Engineer: The target is the Biotin/lipoyl attachment domain: MDIKAKMPSVIVSIDVAVGATVTKGQTLVVIEAMKMKNNVPAPIDGTVKSIAVAAGDRLKPGALMMVVE

The starting minibinder is: SDEGLGEEAPISDEEDKEARQEYLTFFVNNNGEDPGEALRRIFSRGTIRRFIRMFKRLARSSDYSREEKRFFREQIRFSREQLRQ

The two are predicted to dock like this:
């Protein structure tokens, strides 16, 4: 499952590593949008397959952040 | 209520910040459910109108990029549609 940016945002931190097991609702990344920080939660249980972003990256809507499967 | 003052600056900086946080939390955390149904379920019509006022303010602010402003205008249209449901 591709985890994509839903809004123009900046990556503040990445809270998981490739290979980590996550549960639905667990914070994957912290973003900044509209001058506010917010946690991006895992939409499903799974394992982090890949991470396509780094802290400081500015994302457009639709940009891939990571893959969980 | 702020009926006598609801003219050009309808929300305070703190009220604007609260609305941004509420919307961002909703938008980022909503998965699997139709966003329109979720917005209508979670928030009153008055709160949805406040989101529209907030996004109008953000779309006119020099603090945001062209892409961010485009997103805000999209959220205005989306939120207005929910009030029509």
């Amino acid at each position: 499952m591709d985890i994509k940016a839903k809004m123009p945002s900046v990556i503040v931190s990445i809270d998981v590593a490739v290979g980590a097991t996550v549960t639905k609702g667990q914070t994957l990344v912290v973003i900044e949008a509209m001058k506010m920080k917010n946690n991006v939660p895992a939409p499903i249980d799974g394992t982090v397959k890949s991470i396509a972003v780094a802290a400081g990256d500015r994302l457009k809507p639709g940009a891939l952040m990571m893959v969980v499967e | 209520s702020d009926e006598g003052l609801g003219e050009e600056a309808p929300i305070s900086d703190e009220e604007d910040k609260e609305a941004r946080q509420e919307y961002l939390t909703f938008f980022v955390n909503n998965n699997g459910e139709d966003p329109g149904e979720a917005l209508r379920r979670i928030f009153s019509r008055g709160t949805i109108r406040r989101f529209i006022r907030m996004f109008k303010r953000l779309a006119r602010s020099s603090d945001y990029s062209r892409e961010e402003k485009r997103f805000f205008r999209e959220q205005i249209r989306f939120s207005r549609e929910q009030l029509r449901q």

Analyst: Every structure and binding change here is a computed prediction, not a measurement.

Engineer: What does Asn29Met do in the binder?

Analyst: Asn29, on helix 1, only grazes the target's Pro41. Computed binding holds level, so the starting design remains the incumbent, the best so far. Methionine rests more fully against Pro41, without evident benefit.

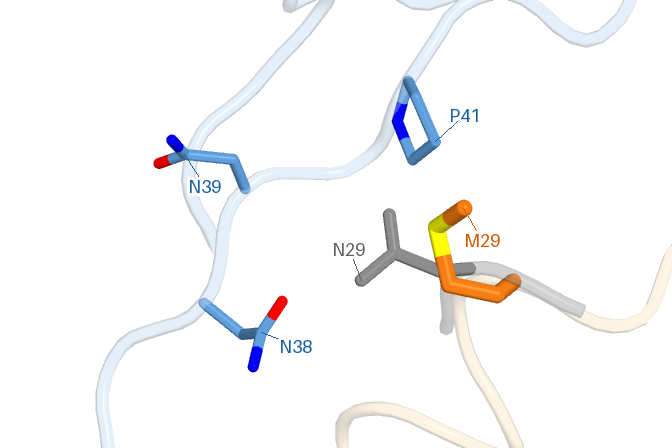
Asn29Met is shown with the old side chain gray, the new one orange, and target residues Asn38, Asn39 and Pro41 blue. In every panel, a dashed line is a polar contact in that particular model; the discussion ignores those that don't recur across predictions.

Engineer: And Thr25Asn, on the same helix?

Analyst: Thr25 hydrogen-bonds to the target's Asn38. The modelled interaction is about the same, and threonine stays. Asparagine makes that bond too, so either polar side chain seems adequate.

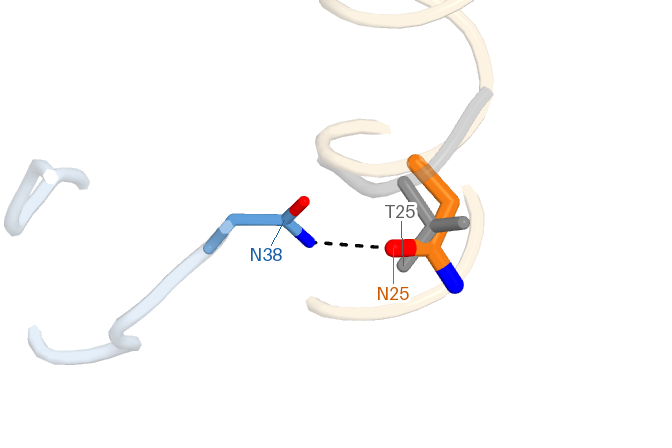
Thr25Asn is shown beside the target's Asn38.

Engineer: What about Phe71Pro?

Analyst: Phe71, on helix 4, lies against the target's Met7 and Pro8. Computed binding goes down, and the change is dropped. Proline touches target Pro8 and Pro61 but loses Met7. Elsewhere, the binder's Asn30 and Asp63 lose their backbone hydrogen bonds to target Lys6 and Lys35, and its Tyr64 leaves target Met34. Removing the aromatic ring, and perhaps distorting the helix, probably unsettles the wider interface.

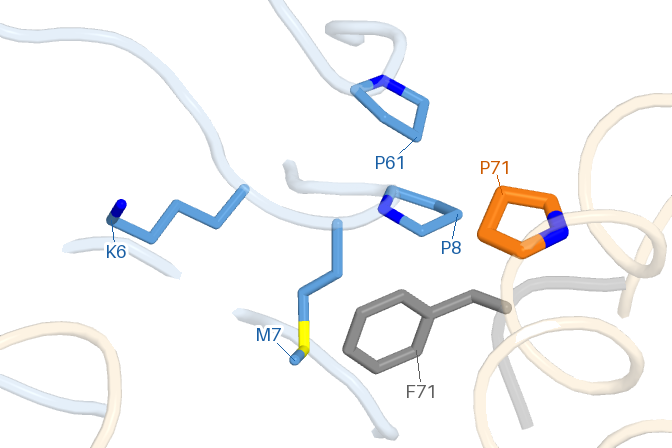
Phe71Pro is shown with target residues Lys6, Met7, Pro8 and Pro61.

Engineer: How does Asn30Leu fare?

Analyst: Asn30 sits in a loop and makes a backbone hydrogen bond to the target's Lys6. The modelled interaction gets stronger, and this design becomes the incumbent. Leucine keeps the same bond and adds no contact, so the contacts don't explain the gain.

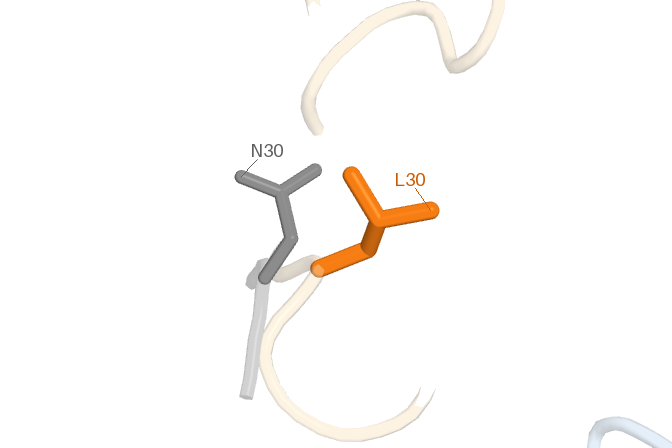
Asn30Leu is shown with no target residue near enough to draw.

Engineer: With Leu30 in place, what does Phe71Trp do?

Analyst: The phenylalanine still covers the target's Met7 and Pro8. Computed binding goes up, so Trp71 joins Leu30 in the incumbent. Tryptophan meets the same partners, and its broader ring plausibly covers their nonpolar surfaces better. Both methionine and proline tend to sit well against aromatic faces.

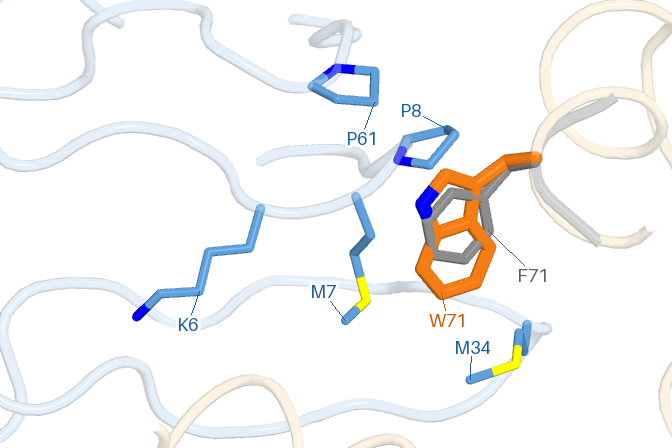
Phe71Trp is shown among target residues Lys6, Met7, Pro8, Met34 and Pro61.

Engineer: Back in the loop, what about Leu30Arg?

Analyst: Leu30 has the backbone hydrogen bond to target Lys6. The modelled interaction gets weaker, and leucine stays. Arginine preserves the bond, so the contacts offer no explanation. A positive charge near that lysine may be unwelcome, though this would not account for leucine's advantage over asparagine.

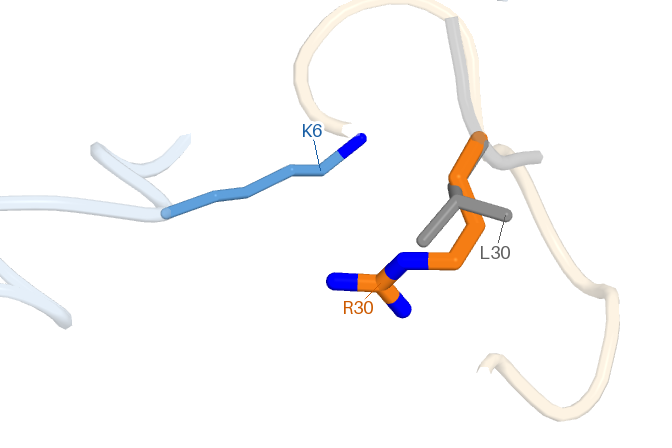
Leu30Arg is shown near the target's Lys6.

Engineer: What happens with Glu68Asp?

Analyst: Glu68, on helix 4, just brushes the target's Pro8 and Arg58. Computed binding is essentially unchanged, and the incumbent stands. Aspartate forms a salt bridge with Arg58, but the attraction may be offset by the cost of drawing both charges away from water.

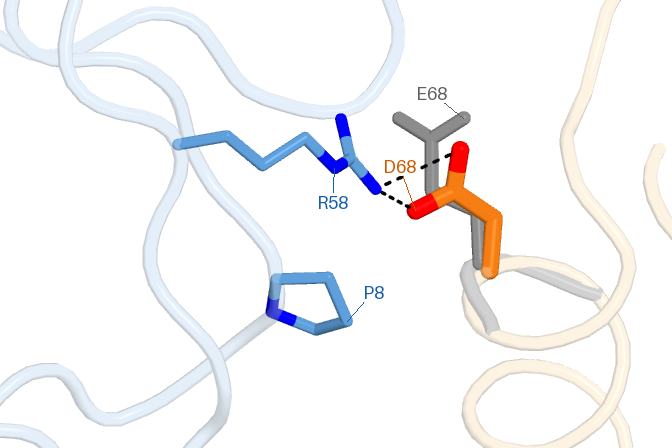
Glu68Asp is shown with the target's Pro8 and Arg58.

Engineer: And Phe55Tyr?

Analyst: Phe55, on helix 3, presses against the target's Met34. This design has a weaker modelled interaction, so phenylalanine is retained. Tyrosine still reaches Met34. Its added hydroxyl may be poorly accommodated in the nonpolar surroundings of that methionine, since burying a polar group is costly without a hydrogen-bond partner.

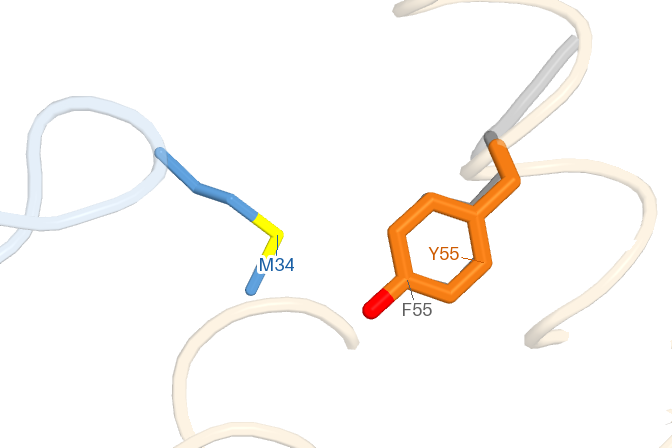
Phe55Tyr is shown next to the target's Met34.

Engineer: How about Trp71Ile?

Analyst: Trp71 lies over target Met7 and Pro8. Computed binding goes down sharply, and tryptophan stays. Like proline, isoleucine touches target Pro8 and Pro61 while giving up Met7. The binder's Leu24 also loses Met7, and its Asp63 loses the backbone bond to target Lys35. Being hydrophobic is apparently not enough here: the position seems to need a broad aromatic side chain that reaches Met7.

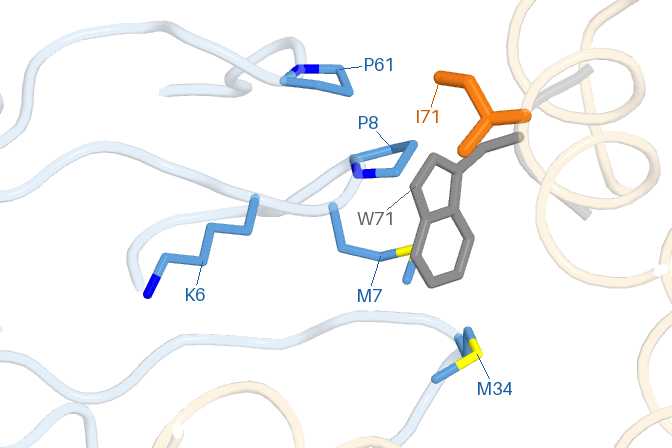
Trp71Ile is shown among target residues Lys6, Met7, Pro8, Met34 and Pro61.

Engineer: What does reversing a charge with Glu67Arg do?

Analyst: Glu67, on helix 4, leans on the target's Lys60. The modelled interaction holds steady, and the change is not kept. Arginine touches target Pro8 as well as Lys60, but puts like charges close together. Those effects may cancel, or the position may matter little.

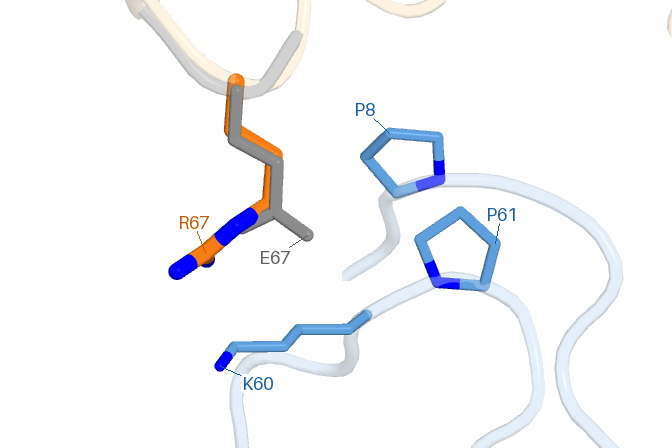
Glu67Arg is shown with target residues Pro8, Lys60 and Pro61.

Engineer: What about Leu24Ile?

Analyst: In the incumbent, Leu24 on helix 1 nestles among the target's Met7, Ala33, Met36 and Asn38. Computed binding goes up, and Ile24 is carried forward with Leu30 and Trp71. Isoleucine keeps those partners and adds target Met34. The binder's Trp71 now also reaches Met34, and its Val28 meets target Pro41. Moving the side chain's branch point probably lets the surfaces fit more closely without adding bulk.

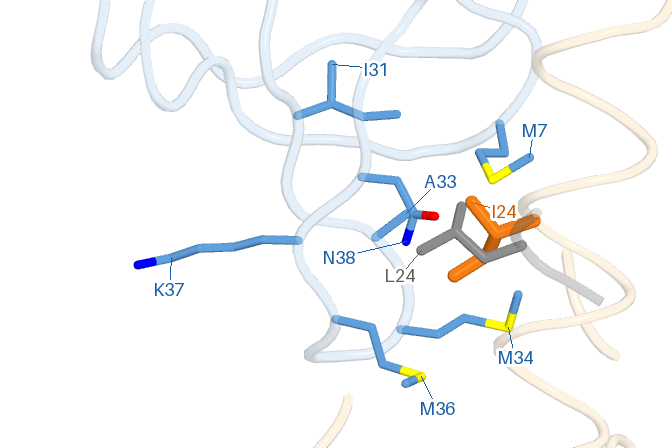
Leu24Ile is shown with target residues including Met7, Ala33, Met34, Met36 and Asn38.

Engineer: And next door, Tyr23Phe?

Analyst: Tyr23 makes only glancing contact with the target's Met34. The modelled interaction gets weaker, so tyrosine remains. Phenylalanine's contact is just as light, which leaves the loss unexplained. The hydroxyl might help support the binder's own structure.

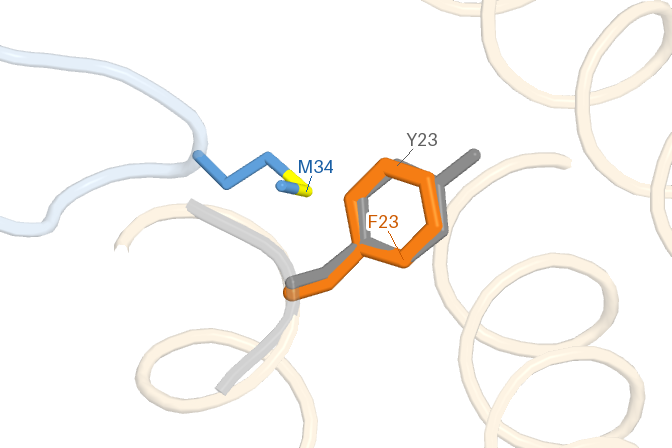
Tyr23Phe is shown near the target's Met34.

Engineer: What does Glu8Asn do?

Analyst: The binder's Glu8 lies in a loop with no lasting target contact. Computed binding stays about where it is, and the incumbent is kept. Asparagine finds no steady partner either, which probably explains the indifference.

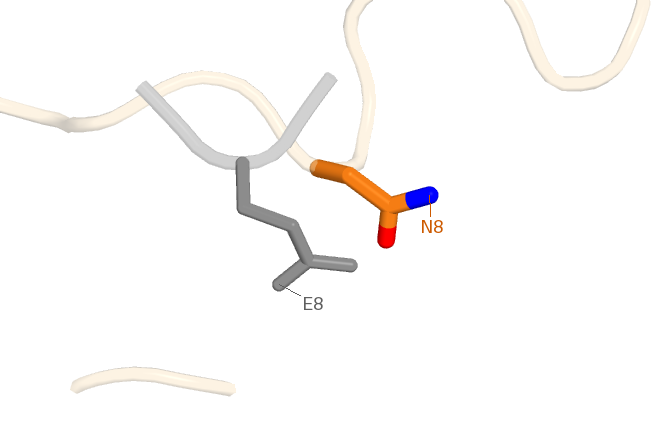
Glu8Asn is shown with no target residue in drawing range.

Engineer: How does Glu74Gln compare with the incumbent?

Analyst: Glu74, on helix 4, has no consistent contact with the target. The modelled interaction is much the same, so glutamate stays. Glutamine is also unengaged. The binder's Glu67 settles against target Lys60 in this design, to no apparent advantage.

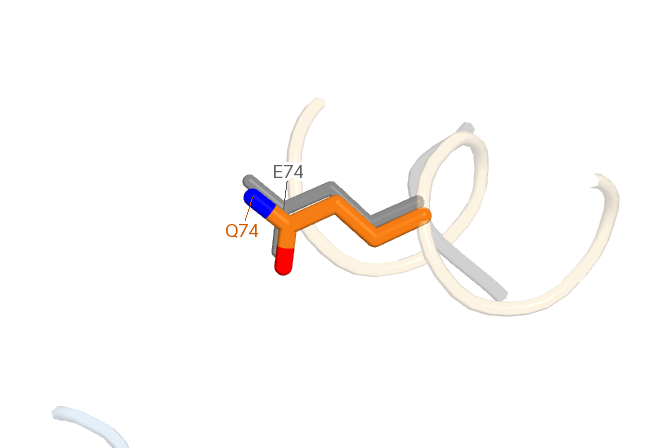
Glu74Gln is shown without target residues, as none is close enough.

Engineer: What happens with Leu30Ala?

Analyst: Leu30 still has its backbone hydrogen bond to target Lys6. Computed binding goes down, and leucine is retained. Alanine makes that bond too, as asparagine and arginine do, so the bond cannot be what sets leucine apart. A bulky nonpolar side chain may help shape the loop, but that is an inference.

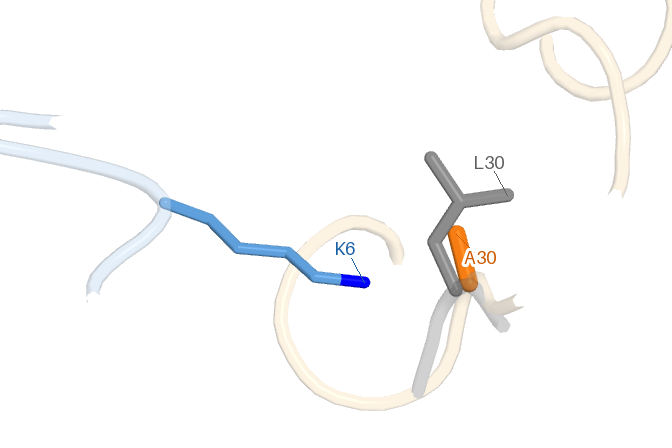
Leu30Ala is shown near the target's Lys6.

Engineer: And Leu39Met?

Analyst: The binder's Leu39, on helix 2, makes no sustained target contact. Computed binding shows no real shift, and the incumbent stands. Methionine doesn't engage the target either, and is presumably a tolerable nonpolar substitute within the binder.

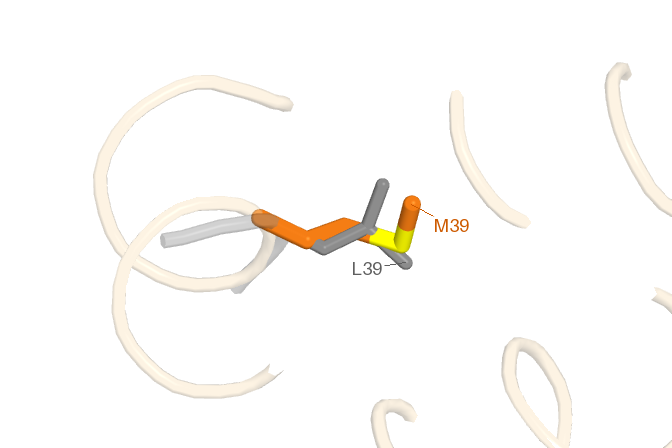
Leu39Met is shown with no target residue close enough to appear.

Engineer: Which design is best overall?

Analyst: The one carrying Leu24Ile, Asn30Leu and Phe71Trp. Its modelled interaction is far stronger than the starting design's, and its interface is predicted with confidence. Its sequence is: SDEGLGEEAPISDEEDKEARQEYITFFVNLNGEDPGEALRRIFSRGTIRRFIRMFKRLARSSDYSREEKRWFREQIRFSREQLRQ

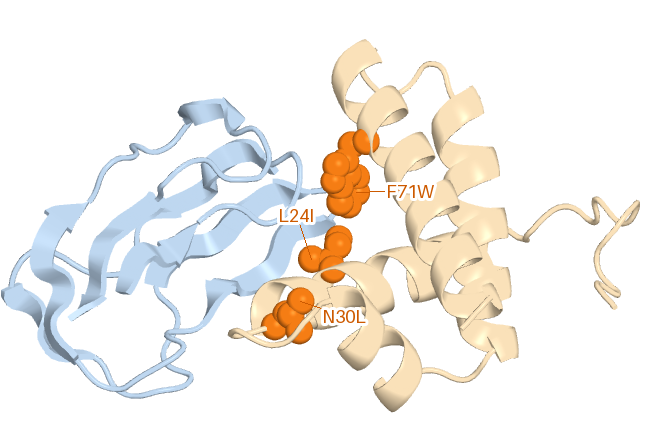
The whole final complex is shown with the target pale blue, the binder pale orange, and the changed side chains Ile24, Leu30 and Trp71 as orange spheres.

Engineer: So what does this target want from a binder?

Analyst: The predictions favor close nonpolar packing around the target's Met7, Pro8, Met34 and Met36. On the binder, that means a large aromatic at 71, with tryptophan ahead of phenylalanine, and isoleucine over leucine at 24. These join Phe55, Leu58, Tyr64 and Phe72 around target Met34, while the binder's Lys17, Arg20 and Gln21 lie against target Met36.

Hydrogen bonds accompany that packing. The binder's Arg20 and Tyr64 bond to the backbone of target Met34, and its Gln21 to target Asn38. Backbone bonds link its Phe27 and Leu30 to target Lys6, and its Asp63 to target Lys35. Most of these positions are not varied, so their preferences remain open, but leucine is favored at 30 for reasons the contacts don't reveal.

The predictions argue against proline or isoleucine at 71, against asparagine, arginine or alanine at 30, and against adding a hydroxyl at 55 or removing the one at 23. A new salt bridge at 68, extra contact at 29 or 67, and the changes away from the interface leave computed binding about the same.